The target is an AraC-type DNA-binding protein from Bacillota.

Target sequence: MNEYTYRQLAIARDILLSNLENSPSLLELSRAISINDCTLKKGFKALYGNTVYGFIREQRLEKAYKLLVVNNCSVTQSAHAVGYNNLSHFARSFREKFGVSPGTLVSH

Starting nanobody, numbered sequentially along the chain: DVQLVESGGGSVQAGGSLRLSCAASGKTSSLSVMGWFRQAPGKEREGVAAGLVGWNVSYYADSVKGRFTVSLDNAENTVYLQMNSLKPEDTALYYCAAGRQLTEDFLEPKDYDYWGQGTQVTVSS

Computed backbone of the complex, before any changes:
Amino acid sequence: MNEYTYRQLAIARDILLSNLENSPSLLELSRAISINDCTLKKGFKALYGNTVYGFIREQRLEKAYKLLVVNNCSVTQSAHAVGYNNLSHFARSFREKFGVSPGTLVSH
Amino acid sequence: DVQLVESGGGSVQAGGSLRLSCAASGKTSSLSVMGWFRQAPGKEREGVAAGLVGWNVSYYADSVKGRFTVSLDNAENTVYLQMNSLKPEDTALYYCAAGRQLTEDFLEPKDYDYWGQGTQVTVSS
Repeated sequence: MNEYTYRQLAIARDILLSNLENSPSLLELSRAISINDCTLKKGFKALYGNTVYGFIREQRLEKAYKLLVVNNCSVTQSAHAVGYNNLSHFARSFREKFGVSPGTLVSH
Repeated sequence: DVQLVESGGGSVQAGGSLRLSCAASGKTSSLSVMGWFRQAPGKEREGVAAGLVGWNVSYYADSVKGRFTVSLDNAENTVYLQMNSLKPEDTALYYCAAGRQLTEDFLEPKDYDYWGQGTQVTVSS
């Protein structure tokens, strides 16, 4: 991987981390960092060990966990804050990653 | 081309706040990054903060983290620098800068294509 591609992929990661609620499409991301779609997909997985979508999903769920546990946010607040519009989809994805539903982590 | 006009500078006591604005005009659709730099007398120009145009991504010098916030209004082609908890060491001429390409270091002056004339910030003890 050349130095230019490495740097542009690092910018792509920064964009994703700072825009979890409203994540860019692959096309938007490739245009923003001036590398083609193929290079973005292959390079991102090679450098970060996950697809772009997989990285977004993992980071959203990690942030949602912190919102529920540390910040005492509701399930709805946490899901919306990380870009889930469908609470059932959020709950399923969350349980797949953490082994418990998000409702079990909410304090009374 | 692109013209940058800073405003909002002034004098303030230590602990105070100022908000700088930089309006970009001209061929602004080509801009990818906008940032703030400062130069105190006898010192080299140093990067303060930068933001990626169209994205919620910001970079800060260590000396201003937690005190300064850069934000961009893409609709108005304007970048802002909110400066809180100002210190006498922040006294400098503050420059707005813009770049067409995302390159190595967003706080590095050589990577920016366009520069404003600067606005003075003076912080008294």

All structures and effects on binding described here are computed estimates, and none has been tested experimentally.

The first design, Q101→E + L102→I + T103→L in the nanobody's CDR3, was disfavored by the calculation relative to the starting sequence. Neither sequence could be placed on the target with confidence, so there were no reliable contacts to explain the difference. The starting sequence remained the template, the best design so far and the basis for the next change.

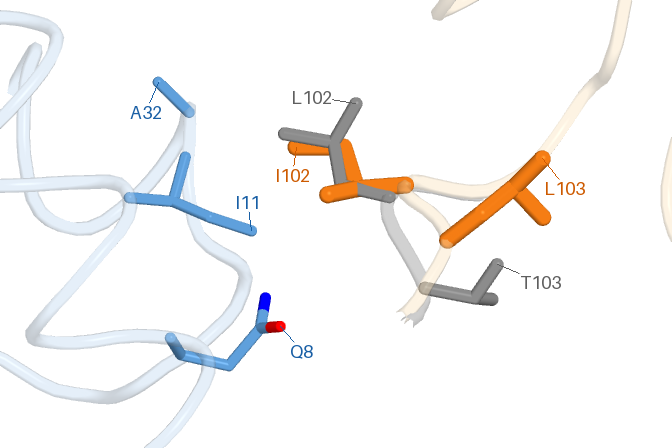
The changes L102→I and T103→L near target Q8, I11 and A32, with old side chains in gray, new ones in orange and target residues in blue. Each close-up shows one of several predicted models, with close polar atoms joined by dashes; the discussion ignores those that don't recur across predictions.

V57→M, in CDR2, was also disfavored. It replaced a short, branched side chain with a longer, more flexible one, but the binding orientation stayed uncertain and offered no structural explanation. Valine was kept.

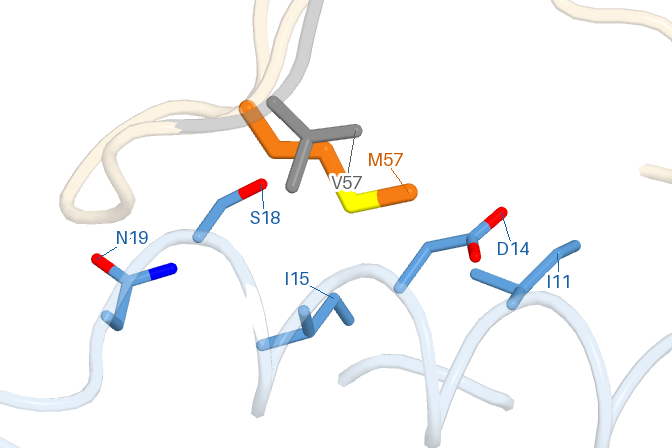
V57→M with target I11, D14, I15, S18 and N19.

The calculation favored E104→R in CDR3. Where the glutamate version had no dependable placement, this design settled onto the target, with the arginine forming a salt bridge to target E3 and lying against target R7. Reversing the charge may have supplied a partner for E3, or simply removed an acid that sat poorly near it. This design became the template.

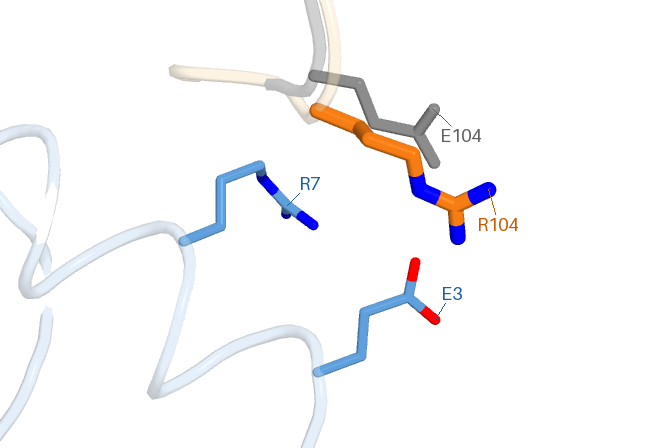
E104→R with target E3 and R7.

Y59→F, in CDR2, was strongly disfavored. In the template, the tyrosine rested against target D14 and made a hydrogen bond to it, whereas with phenylalanine the model no longer found a convincing arrangement of the complex. The two side chains differ only by a hydroxyl, a good donor to a carboxylate, so that hydrogen bond was probably an important anchor. The tyrosine stayed.

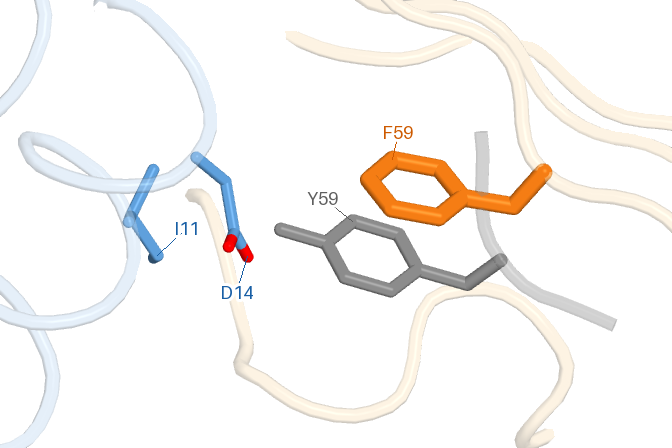
Y59→F with target I11 and D14.

The CDR2 pair L52→P + N56→D was heavily disfavored as well. The nanobody's L52 had grazed target I11 and I15, while its N56 lay against target S18 with a backbone hydrogen bond between them. After the changes, the nanobody's position became uncertain. Proline restricts the backbone and aspartate adds a charge, and either could have unsettled the loop, but their effects could not be separated. Neither was retained.

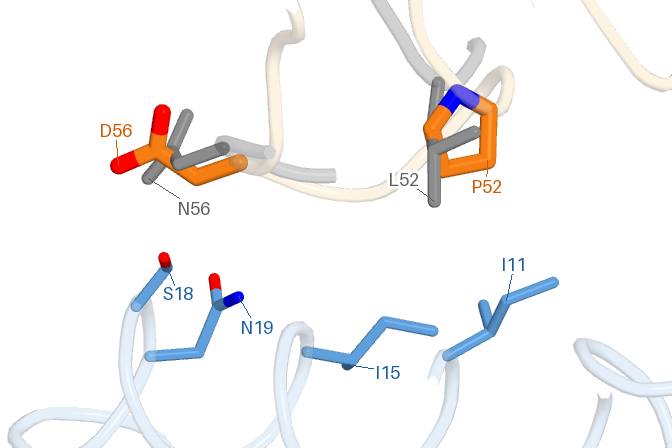
L52→P + N56→D with target I11, I15, S18 and N19.

Back in CDR3, the calculation disfavored L102→Q. The leucine had made a hydrophobic contact with target I11, and the glutamine gave this up for a hydrogen bond to the backbone of target A32. A new polar bond apparently did not make up for leaving the greasy isoleucine less well covered. The template was unchanged.

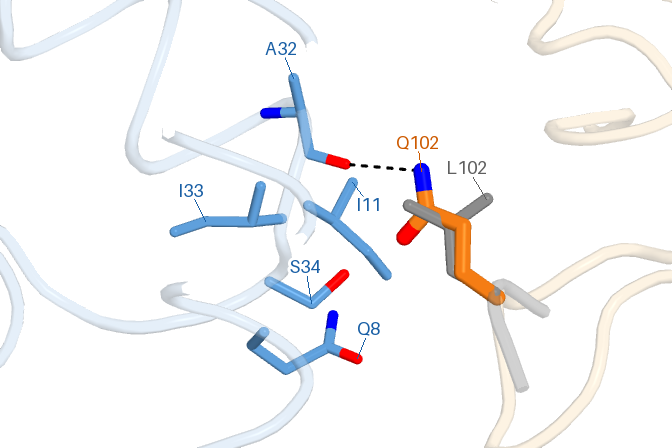
L102→Q with target Q8, I11, A32, I33 and S34.

R104→S was favored and was carried forward. The serine still lay against target R7, but the arginine's salt bridge to target E3 was gone, so that ion pair was evidently dispensable. One reading is that a small, neutral residue suited a spot flanked by both an acidic and a basic target side chain better than either charge did. It would also be easier to accommodate than a long, flexible arginine.

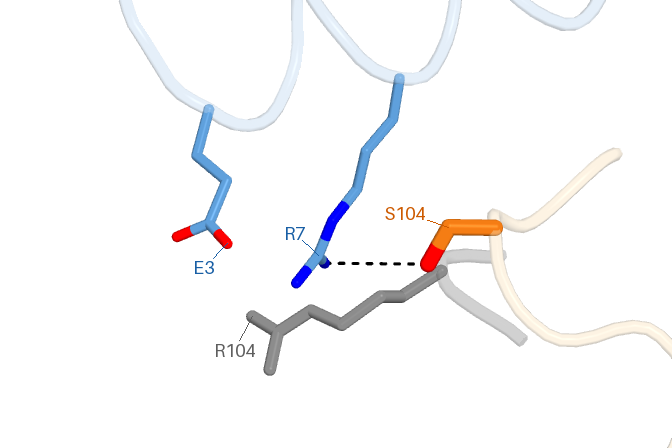
R104→S with target E3 and R7.

With L102→I, the calculation showed no real preference. Isoleucine preserved the leucine's contact with target I11, reached target A32 as well, and made a backbone hydrogen bond with target Q8. These extra contacts brought no clear predicted gain, which suggested that either aliphatic side chain could do the essential job here. The template kept its leucine.

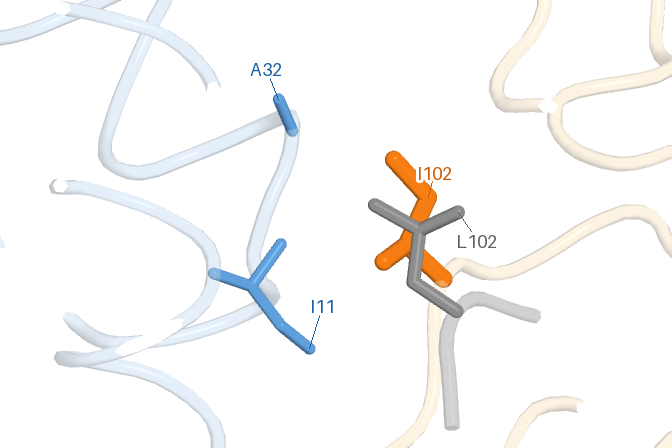
L102→I with target I11 and A32.

Three CDR3 changes together, T103→L + S104→G + K110→S, were favored by the calculation. At position 103, the threonine's light touch on target I11 gave way to a leucine with no persistent contact. G104 only brushed target R7 and Q8, where serine had sat more firmly against R7, and position 110 did not engage the target before or after. The gain appeared at the nanobody's unchanged L102, which acquired a backbone hydrogen bond with target Q8. Glycine may have let the loop adjust its main chain, although no single change could be credited. All three entered the template.

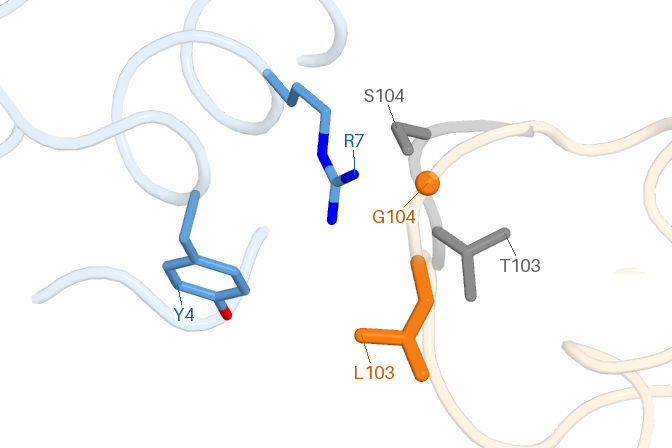
T103→L and S104→G with target Y4 and R7.

L102→S was disfavored by a wide margin. The backbone hydrogen bond with target Q8 survived, but the contact with target I11 was lost. New contacts in CDR2, from L52 to target I15 and from W55 to target E28, did not compensate. As with glutamine, a polar side chain at 102 seemed unable to stand in for a hydrophobic one against I11, even with the main-chain bond intact. The change was dropped.

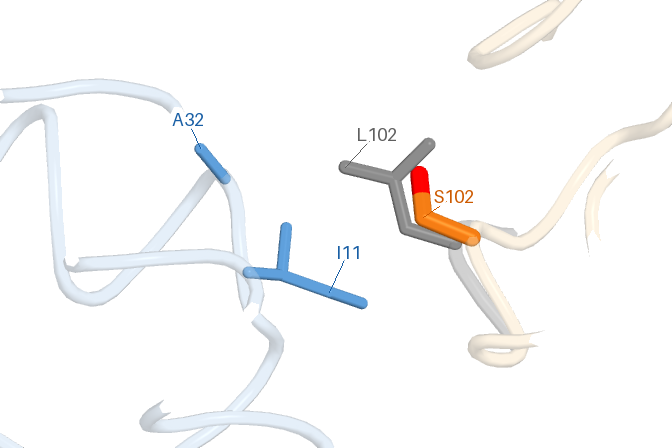
L102→S with target I11 and A32.

The calculation favored L102→I + D111→N, both in CDR3. Isoleucine made the same contacts as leucine, lying against target I11 and bonding through the backbone with target Q8, while neither residue at 111 had a lasting contact. Elsewhere the interface grew: the nanobody's L52 met target I15, and backbone hydrogen bonds appeared between W55 and target N19 and between G104 and target Q8.

Since L102→I alone had been neutral, it was tempting to credit the loss of charge at 111. That earlier comparison had used a different CDR3, however, and isoleucine might have fitted better beside L103 and G104. The pair was adopted with the credit unresolved.

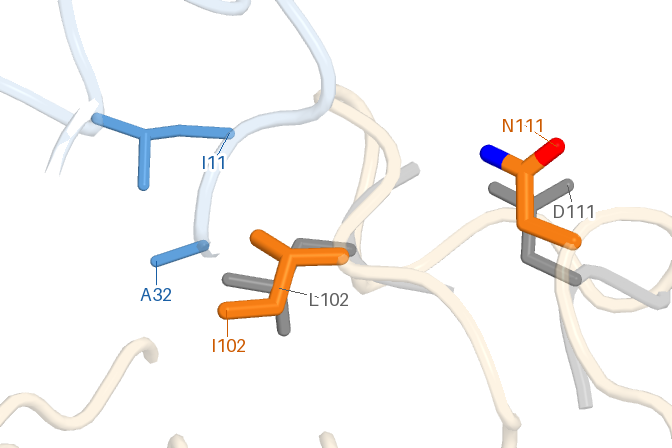
L102→I + D111→N with target I11 and A32.

Y59→D was strongly disfavored. The tyrosine's hydrogen bond and close contact with target D14 both vanished, and the aspartate found no stable partner. The backbone bonds from the nanobody's W55 to target N19 and from its G104 to target Q8 were lost too. Aspartate is much shorter than tyrosine and would bring a negative charge toward another carboxylate, and the losses in both loops suggested that Y59 helped seat the whole nanobody. Tyrosine was retained.

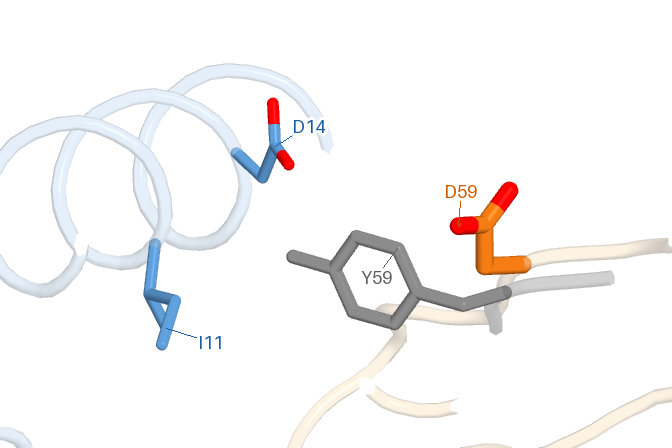
Y59→D with target I11 and D14.

D105→E + F106→W, two conservative enlargements in CDR3, came out disfavored. The longer acid at 105 turned a marginal contact with target R7 into a close one with a salt bridge. Meanwhile, the tryptophan failed to maintain the contact that phenylalanine had made with target I11. Losing hydrophobic cover on I11 plausibly outweighed the new ion pair, in keeping with the results at 102, though neither change was tried alone. Both were discarded.

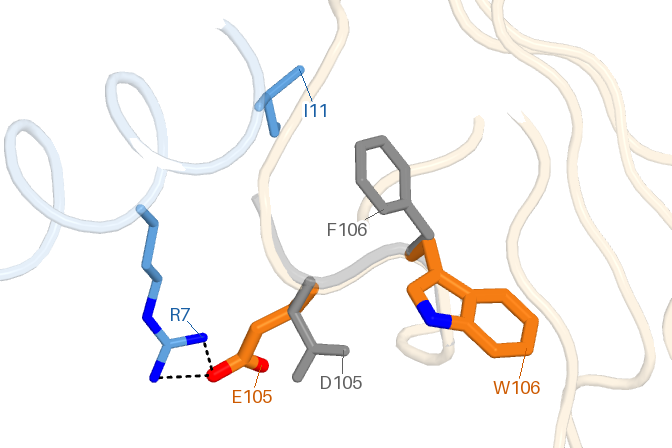
D105→E + F106→W with target R7 and I11.

The next design combined L31→I in CDR1 with G104→V + L107→F in CDR3, and the calculation disfavored it. Positions 31 and 107 made no consistent contact with the target in either form. Valine at 104 lay against target R7 but lacked the glycine's backbone hydrogen bond with target Q8. A β-branched residue allows far fewer main-chain conformations than glycine, which made it a reasonable suspect, but not an isolated one. The template stayed as it was.

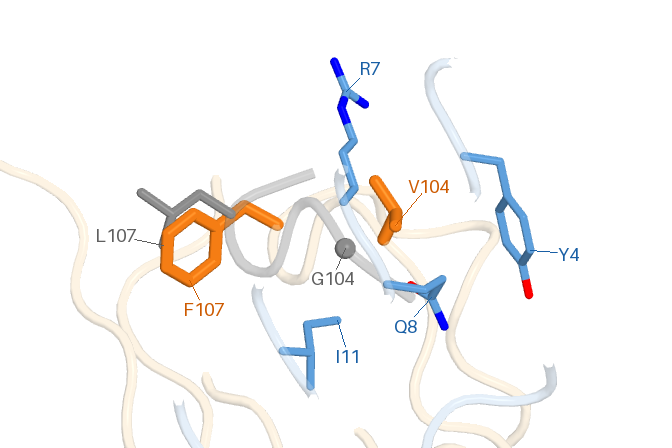
G104→V and L107→F with target Y4, R7, Q8 and I11.

Y59→E + L103→G, spanning CDR2 and CDR3, was sharply disfavored. In the template, Y59 held its hydrogen bond and contact with target D14, and L103 now lightly touched target Y4, Q8 and I11. The new design could not be positioned reliably at all. Given the results with phenylalanine and aspartate, losing the tyrosine was probably enough to account for this, although a second consecutive glycine might also have loosened CDR3. Neither change was kept.

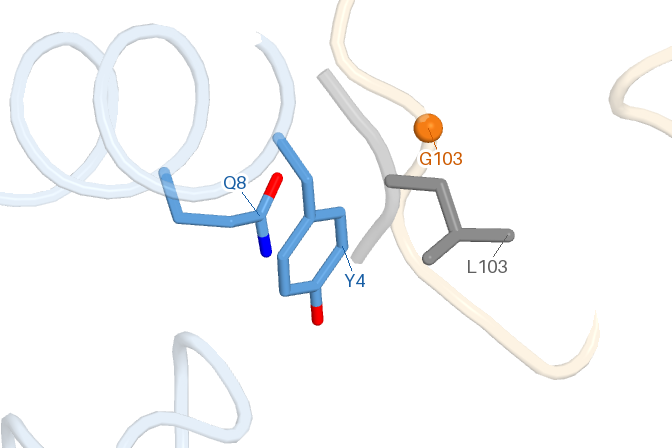
L103→G with target Y4 and Q8.

On its own, L107→F was favored by the calculation and joined the template. Neither leucine nor phenylalanine made a sustained contact with the target, so the interface contacts did not explain the gain. The larger ring may have supported the CDR3 loop from within the nanobody. The result also suggested that the earlier three-change design containing F107 had been held back by G104→V, L31→I or both.

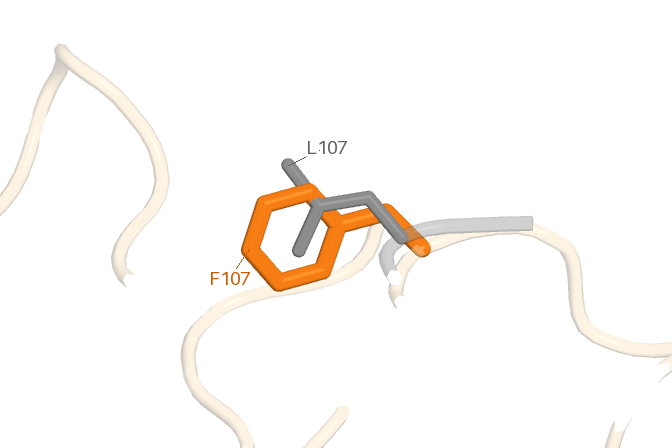
L107→F, with no target residue near enough to be drawn.

E108→S, in CDR3, was neither favored nor disfavored. The glutamate had no regular partner on the target and the serine gained none, consistent with a position where this loss of charge and bulk mattered little. The template kept E108.

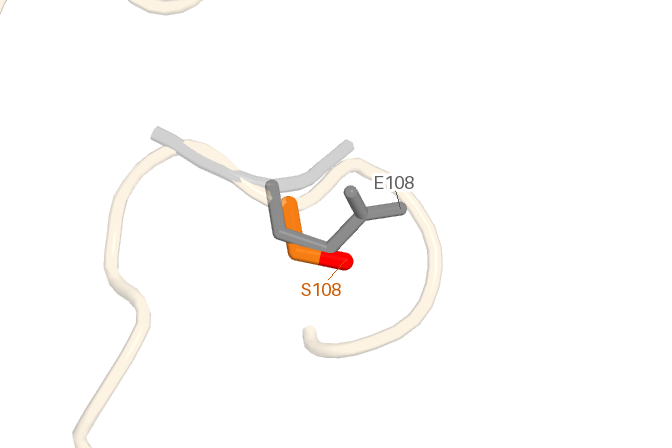
E108→S, with no target residue within drawing range.

The best design overall was therefore the template that acquired F107. It differed from the start by L102→I + T103→L + E104→G + L107→F + K110→S + D111→N, all in CDR3. The calculation favored it greatly over the starting nanobody, and its predicted interface was now confidently defined.

Final sequence: DVQLVESGGGSVQAGGSLRLSCAASGKTSSLSVMGWFRQAPGKEREGVAAGLVGWNVSYYADSVKGRFTVSLDNAENTVYLQMNSLKPEDTALYYCAAGRQILGDFFEPSNYDYWGQGTQVTVSS

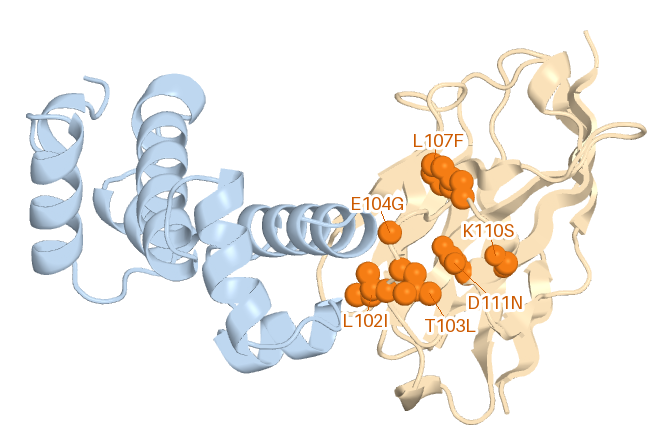
The whole final complex, with the target in pale blue, the nanobody in pale orange and the side chains that differ from the start as orange spheres.

For this target, the predictions favor a binder that covers the helical hydrophobic residues I11 and I15 and makes hydrogen bonds around them. In CDR3, that meant an aliphatic residue at 102, isoleucine or leucine, and phenylalanine at 106, both against target I11. Glycine at 104 accompanied the best designs, with backbone hydrogen bonds linking both 102 and 104 to target Q8. Phenylalanine at 107 was preferred to leucine despite having no steady partner on the target.

In CDR2, the clearest preference was for tyrosine at 59, supplying both a ring and a hydroxyl to target D14. The nonpolar L52, W55 and V57 covered target I15, with W55 also reaching target P24 and A32 and V57 also meeting D14. Backbone hydrogen bonds tied W55 to target N19 and N56 to target S18. These four nanobody positions were explored little or, for W55, not at all, so their best side chains remain uncertain.

The predictions argue against polar side chains at 102 and against removing the hydroxyl at 59 or putting an acid there. More tentatively, because the changes came in groups, they discourage tryptophan at 106, valine at 104, and proline at 52 paired with aspartate at 56. Salt bridges to target E3 or R7 were not needed in the best design, and the predictions did not favor gaining one at the expense of the hydrophobic contacts with I11.